Interviewer: The target is a tetratricopeptide repeat protein from Treponema.

Target sequence: MPSDLKKVFDKNKTPDGFIKTADSPIASLTPEQKVILNRKGNMLFNEGDIQNAKRLFITTGYSDGLTRVGDVYQKEGDILSALRFYLLAHNKAKTEQMYKKIADTVSFYLKQKD

Starting minibinder: DDDDDDELDEEDDAFIMGQIAKYIAKRLSNSNPKSKKKAKKLLKKFLFLAKNYGDLNEFLKFLFFFP

Here is the predicted structure of the unmutated complex.
């Protein structure tokens, strides 16, 4: 069946080190290491190096850092990236705020078409 | 090769659209069957507009920043 071949192709398409890296980084980081990396990420973020800051925040799972990256994307109008980072941050307040605004607009728009 | 990242982004986009759709359905769906029917109709139209807008982020940007 095509689904079995797709599973094989998707697995082969993903670099092997990428999956193993995802399995290893969280298990190998101590709280002290996370503090150091988060401090560096905050420094990079404040300097405007958002790309490197976000890589560090993803690695450590730093919710406040990930939320701030989402705020940057939202300000730039990149709604998909903003939501992606708010979801990574587990920030329900931010995601639901954005969902509510979108839902309000959709409801308003459909009322007018009737 | 860089297009491979676009495929992963499309899966994330589908997940995000599902979350938005779920929120719309939950918000509009309450105590009576008419609310559920309205939510399903609105959801279908939302997904149809998203598919036909051309650029999903521009669609969501329009909806989010709508005055």
């Amino acid at each position: 069946m095509p689904s079995d071949l797709k599973k094989v192709f998707d697995k082969n398409k993903t670099p092997d080190g990428f999956i193993k890296t995802a399995d290893s980084p969280i298990a190998s980081l101590t709280p002290e290491q996370k503090v150091i990396l988060n401090r560096k990420g905050n420094m990079l973020f404040n300097e405007g190096d958002i790309q490197n800051a976000k890589r560090l925040f993803i690695t450590t799972g730093y919710s406040d850092g990930l939320t701030r990256v989402g705020d940057v994307y939202q300000k730039e109008g990149d709604i998909l990236s903003a939501l992606r980072f708010y979801l990574l941050a587990h920030n329900k307040a931010k995601t639901e705020q954005m969902y509510k605004k979108i839902a309000d607009t959709v409801s308003f728009y459909l009322k007018q078409k009737d | 090769d860089d297009d491979d990242d676009d495929e992963l982004d499309e899966e994330d986009d589908a997940f995000i659209m599902g979350q938005i759709a779920k929120y719309i359905a939950k918000r509009l769906s309450n105590s009576n069957p008419k609310s559920k029917k309205k939510a399903k109709k609105l959801l279908k139209k939302f997904l149809f507009l998203a598919k036909n807008y051309g650029d999903l982020n521009e669609f969501l940007k329009f909806l989010f920043f709508f005055p």

All structures, and each change's effect on binding, are computed rather than measured.

What does D13N/Y53S do to the binder?

Designer: Binder D13, in helix 1, rests against target L80, while Y53 in helix 3 has no lasting contact. The design ranks higher and becomes the running best. N13 still meets L80 and S53 stays free, but the binder shifts, bringing its I24 onto target V106 and its L60 onto target I102. That packing may help, though neither change can be credited alone.

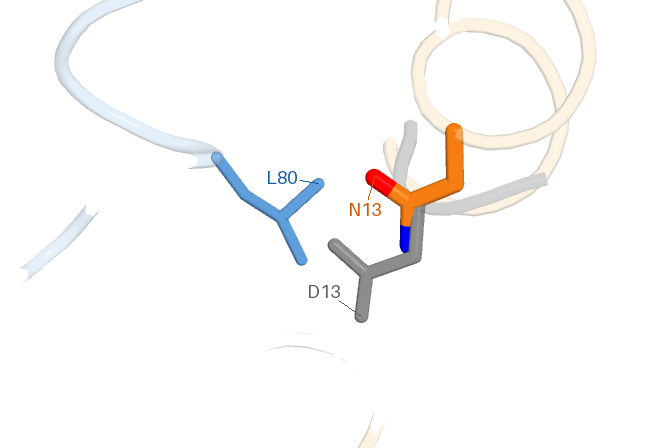
D13N beside target L80, with the old side chain gray, the new one orange and target residues blue. Only one of the repeated predictions is pictured each time, with dashes for its possible hydrogen bonds; the description keeps to bonds found in a majority of the models.

Interviewer: What about F15Y?

Designer: Binder F15 lies against target L87. The design ranks about level, so F15 stays. Tyrosine keeps that contact, suggesting the hydroxyl adds little.

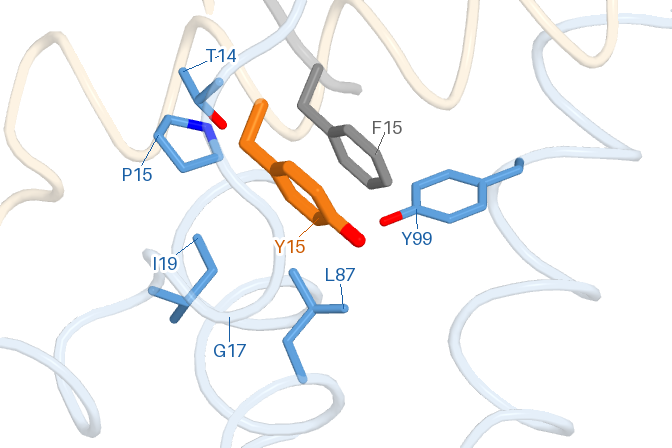
F15Y with target residues including P15, L87 and Y99.

Interviewer: And F66A?

Designer: Binder F66, in the terminal loop, touches target T105 and Y109 and makes a backbone hydrogen bond to K101. The ranking holds steady, and the change is not kept. Alanine loses the packing but retains the bond, so the ring seems dispensable.

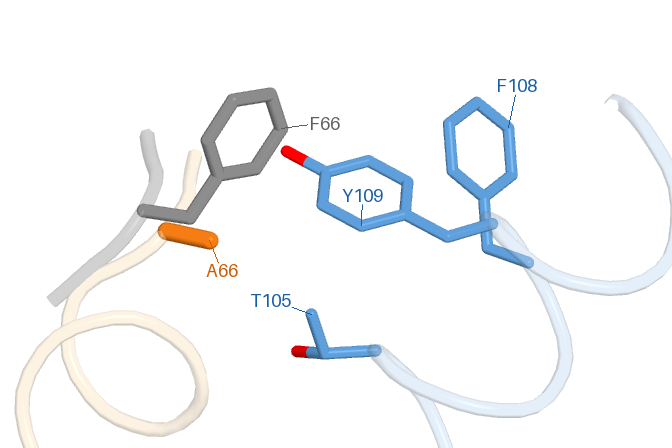
F66A near target T105, F108 and Y109.

Interviewer: How does L42F/K45F fare?

Designer: Both original helix 2 residues touch target L110. Predicted binding is similar, and the running best stands. In a shifted pose, binder F42 reaches target V106 as well as L110, while F45 has no stable partner. Gains and losses may cancel.

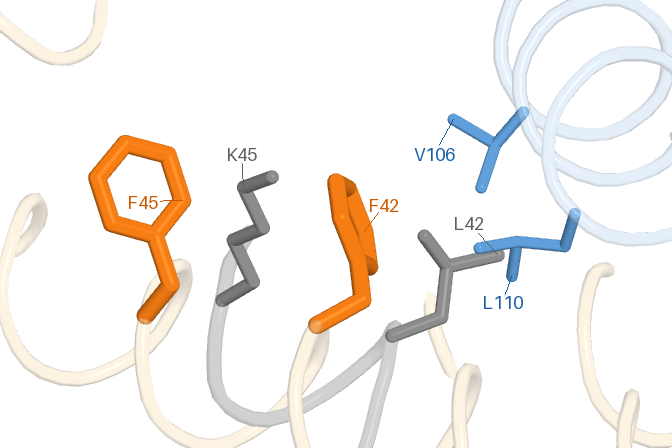
L42F/K45F by target V106 and L110, with the old binder overlaid on the new pose.

Interviewer: What happens with Q19R/F65K?

Designer: Binder Q19 leans on target Y99, and binder F65 covers target G77 and I79. This design is expected to be a far weaker binder and is dropped. R19 still touches Y99, but K65 leaves the interface. Lost aromatic packing, added positive charge or both could be responsible.

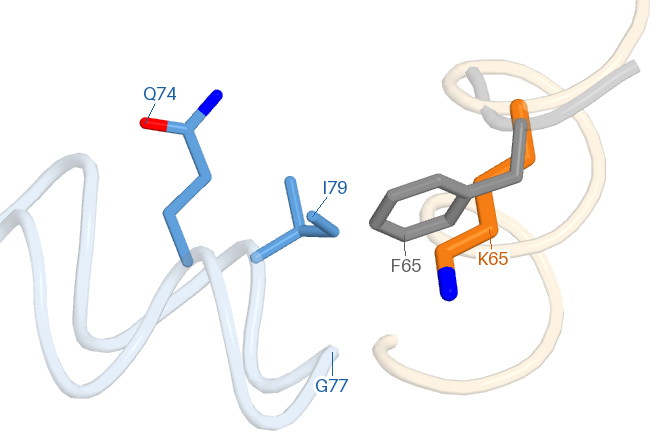
F65K near target Q74, G77 and I79.

Interviewer: And N57E, in helix 3?

Designer: Binder N57 hydrogen-bonds to the target backbone at G77, I79 and L80, and nestles against D78 and L80. The design ranks lower, so N57 stays. Glutamate keeps the packing but loses those bonds, and the pose moves. Its side chain cannot donate hydrogen bonds, and its charge is probably repelled by target D78.

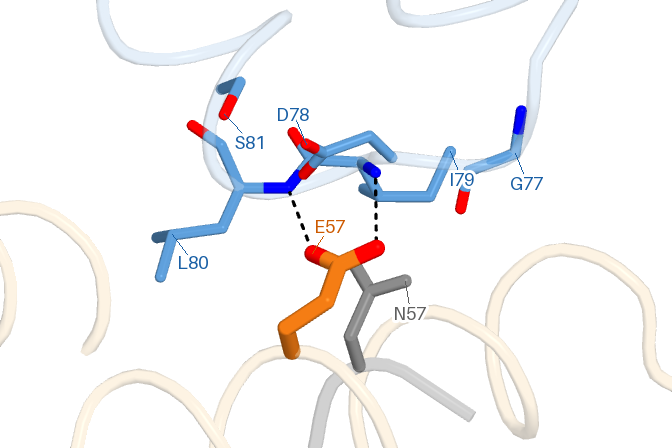
N57E with target G77, D78, I79, L80 and S81.

Interviewer: What comes of I24M/F46W?

Designer: Binder I24 touches target A103 and V106, and binder F46 also meets V106. The pair is expected to give a weaker binder and is set aside. Those contacts survive, and W46 adds target I102. The pose shifts, perhaps to accommodate the bulk, but the contacts offer no clear explanation.

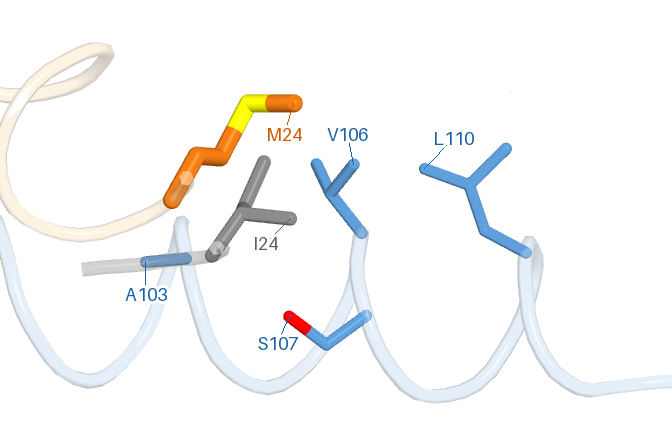
I24M among target A103, V106, S107 and L110.

Interviewer: What about S35T?

Designer: Binder S35, in helix 2, has no consistent target contact. This design ranks higher and is the new running best. T35 reaches target L110, plausibly through its extra methyl group. The binder also resettles, gaining contacts with target F9, L87 and A103 while giving up others, so the benefit may extend beyond that one spot.

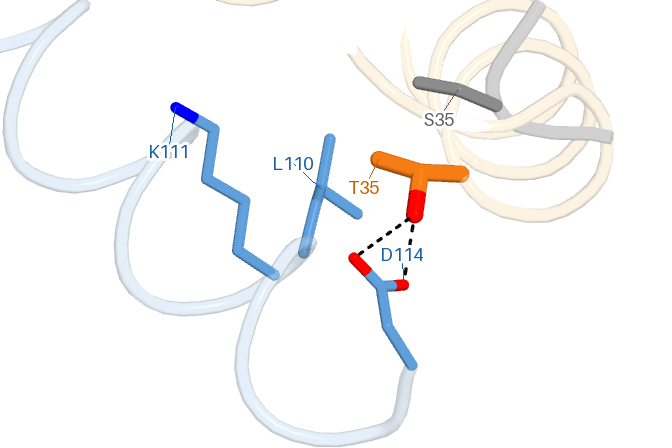
S35T near target L110, K111 and D114, with the old binder overlaid on the new pose.

Interviewer: How does N57Q compare?

Designer: Binder N57 now bonds to the backbone of target I79 and L80. Glutamine ranks about the same and is not adopted. It makes both bonds and another to target G77. Set beside glutamate's result, this suggests that a neutral amide matters more here than length.

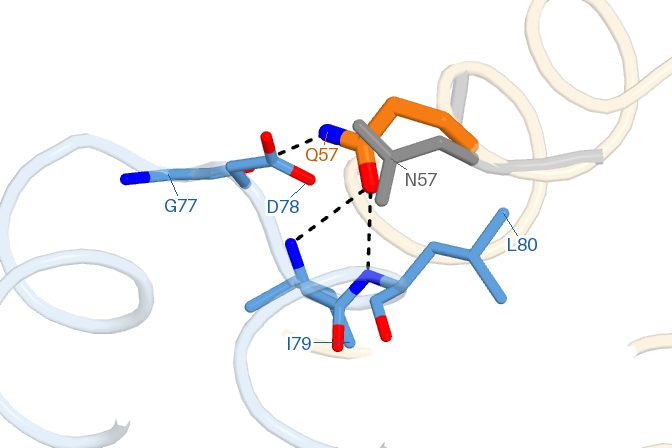
N57Q with target G77, D78, I79 and L80.

Interviewer: And E11A/I24L?

Designer: In helix 1, E11 has no regular partner, while I24 sits on target A103 and V106. The ranking is essentially unchanged, as is the running best. Binder A11 touches target P15, and L24 meets target V106 and S107. Another branched hydrophobic residue appears tolerable at 24, at least in this pairing.

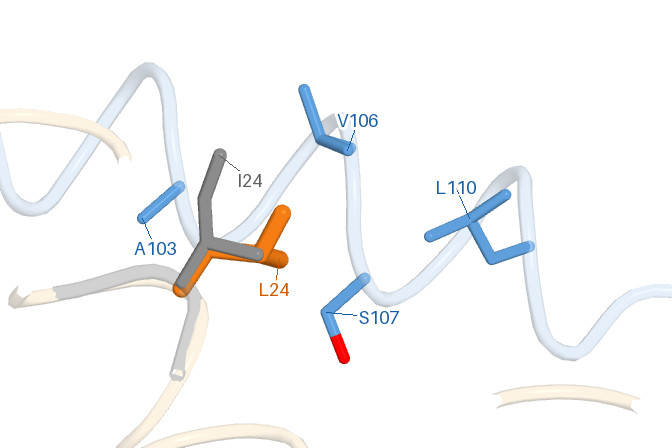
I24L among target A103, V106, S107 and L110.

Interviewer: What does R27F do?

Designer: Binder R27, in helix 1, forms a salt bridge with target D104, lies along A103 and S107, and has a backbone hydrogen bond to K111. The design ranks far lower and is discarded. The pose shifts, and phenylalanine retains only A103. A nonpolar ring probably cannot replace arginine's reach and charge pairing.

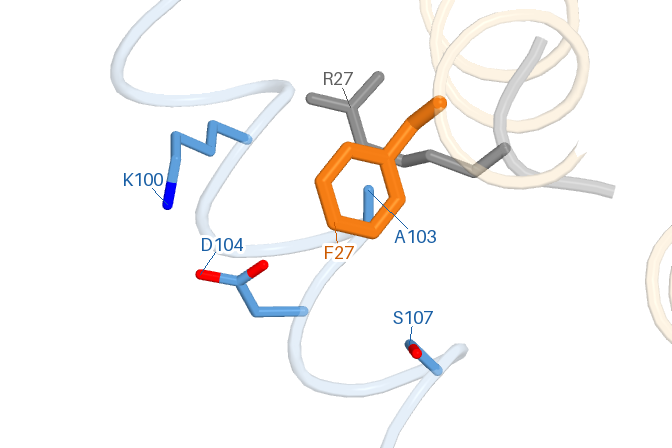
R27F facing target K100, A103, D104 and S107.

Interviewer: What about A39R/N57D?

Designer: Binder A39 touches target L5, and N57 holds the target backbone at I79 and L80. The result is expected to be a much weaker binder, so neither change is kept. In the altered pose, R39 has no settled contact, while D57 loses the backbone bonds and sits near negative target D78. That echoes N57E, although A39R may share the blame.

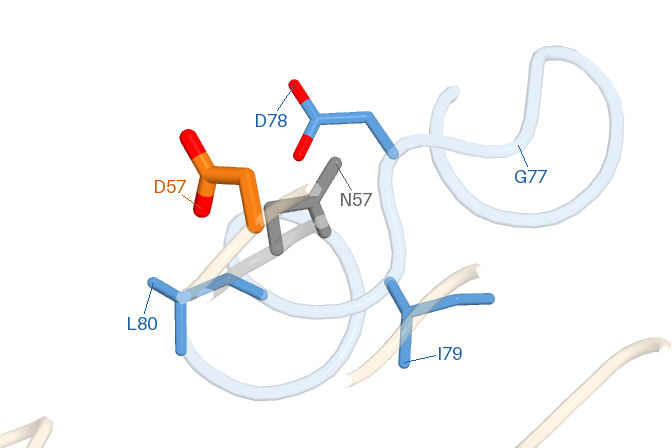
N57D with target G77, D78, I79 and L80.

Interviewer: And Q19K by itself?

Designer: Binder Q19, in helix 1, rests on target Y99. The design ranks much lower, and glutamine stays. Lysine still touches Y99, but binder R27 loses target S107 and K111, and binder I16 trades target L87 for L80. Positive charge here may unsettle the helix's seating, which would also fit the design containing Q19R.

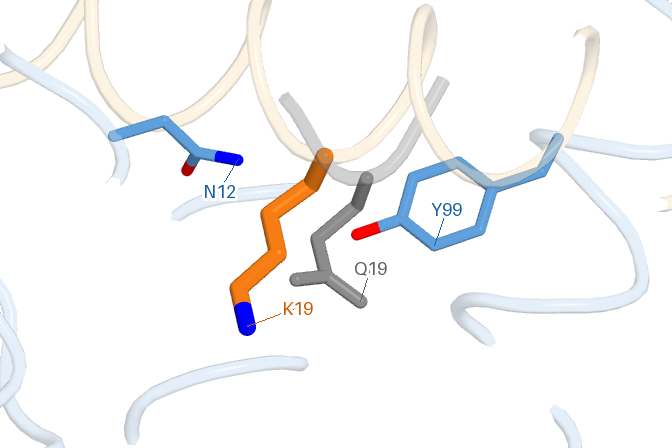
Q19K near target N12 and Y99.

Interviewer: How does S31E turn out?

Designer: Binder S31 lies in the loop between helices 1 and 2, without a steady partner. This is expected to be a far weaker binder and is rejected. E31 has no partner either, but binder R27 and L28 both lose target K111. The effect may be indirect, through the loop's shape.

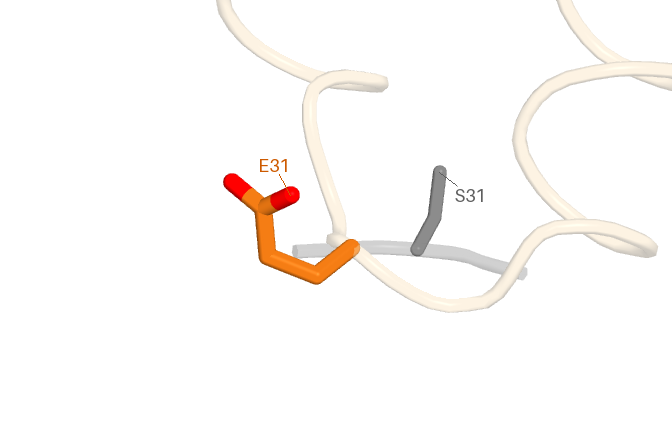
S31E, with the old binder overlaid on the new pose and no target residue close enough to draw.

Interviewer: What about L42M/S53M?

Designer: Binder L42 touches target L110, and S53 only grazes target L80. The pair ranks lower and is left behind. M42 adds target V106, while M53 just brushes target L80 and R84. Contacts with target V8, F9 and L87 disappear elsewhere, possibly outweighing the local gain.

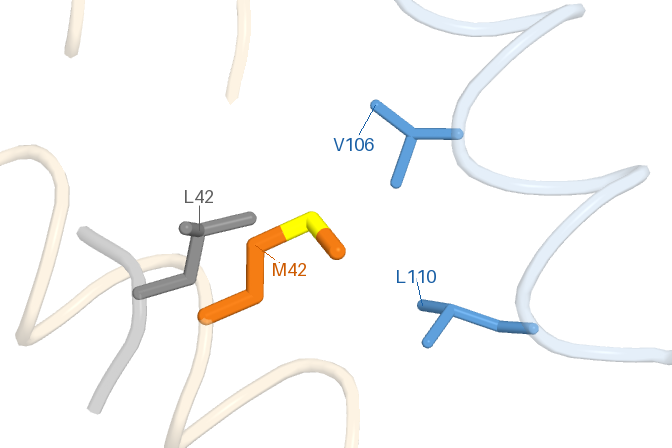
L42M beside target V106 and L110.

Interviewer: And D12L/N13K?

Designer: Early in helix 1, D12 forms a salt bridge with target R84, and N13 skims target L80. The design is expected to be a stronger binder and becomes the running best. L12 lies against R84, K13 has no persistent contact, and binder L8 gains target L80. Binder D9 also loses its bridge to R84. Nonpolar packing, perhaps along arginine's carbon chain, may more than repay those losses, but the two changes are not separated.

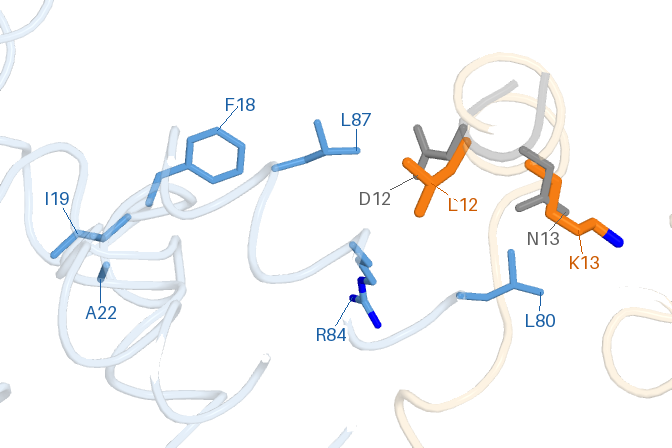
D12L/N13K with target residues including F18, L80, R84 and L87.

Interviewer: What follows from Q19K/Y23L?

Designer: Binder Q19 and Y23 both touch target Y99, and Y23 also meets target K100. The design ranks lower, so both stay. The replacements keep Y99, with L23 exchanging K100 for target A103. Lysine's earlier result makes it a suspect, leaving leucine's effect uncertain.

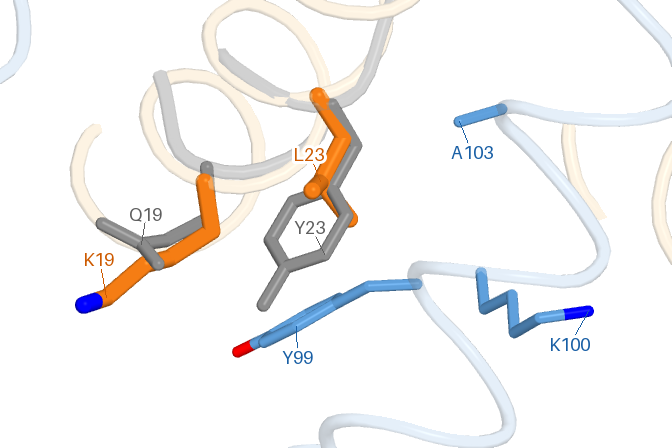
Q19K/Y23L near target Y99, K100 and A103, with the old binder overlaid on the new pose.

Interviewer: How about I16L/L60M?

Designer: Binder I16 touches target L83, while L60 in helix 3 fits against target I79, L80 and I102. This pair ranks far lower and is not carried forward. L16 adds target L80 and R84, and M60 keeps the same partners. However, binder F15, Q19 and R27 lose contacts with target L87, Y99 and K111, respectively. Either new shape might disturb how helix 1 fits.

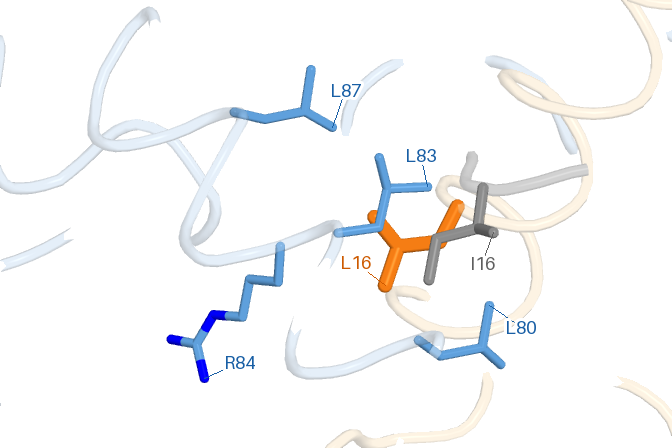
I16L among target L80, L83, R84 and L87, with the old binder overlaid on the new pose.

Interviewer: And K13N/Q19K?

Designer: Binder K13 has no stable partner, and Q19 meets target Y99. The design is expected to be a weaker binder, so the running best stands. N13 hydrogen-bonds to target R84 and K19 keeps Y99, but binder L8 loses target L80, and hydrogen bonds to target G77 and K101 vanish. Lysine at 19 is again a plausible cause.

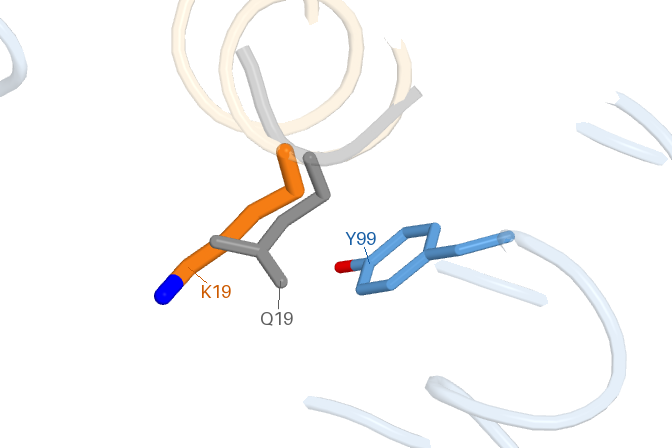
Q19K beside target Y99, with the old binder overlaid on the new pose.

Interviewer: Which design is best overall?

Designer: The one carrying D12L/D13K/S35T/Y53S, which ranks far higher than the start.

Its sequence: DDDDDDELDEELKAFIMGQIAKYIAKRLSNSNPKTKKKAKKLLKKFLFLAKNSGDLNEFLKFLFFFP

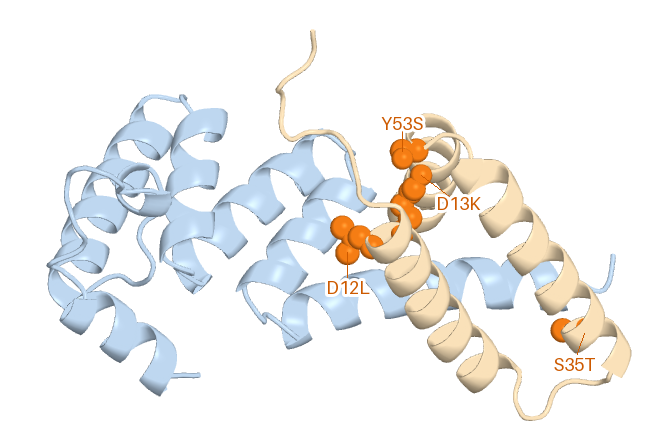
The final complex, with the target pale blue, the binder pale orange and side chains that differ from the start as orange spheres.

Interviewer: What does this target want from a binder?

Designer: The predictions favor a broad hydrophobic face with a few well-placed polar groups. Binder L8, F15, I16, L56 and L60 cover the target helix running through I79, L80, L83 and L87. Binder I20, Y23, I24, L42, L63 and F64 cover the target stretch from M98 to V106. Threonine is favored at binder position 35, against target L110, and leucine at 12, against target R84, at least together with lysine at 13.

Among the binder's polar positions, they favor a neutral amide at 57 for the target backbone around I79, arginine at 27 for target D104, glutamine at 19 against target Y99, and serine over glutamate at 31. They disfavor an acid at 57, beside target D78, and positive charge at 19. Extra hydrophobic contact alone is no guarantee, since several designs gain it locally and still rank lower.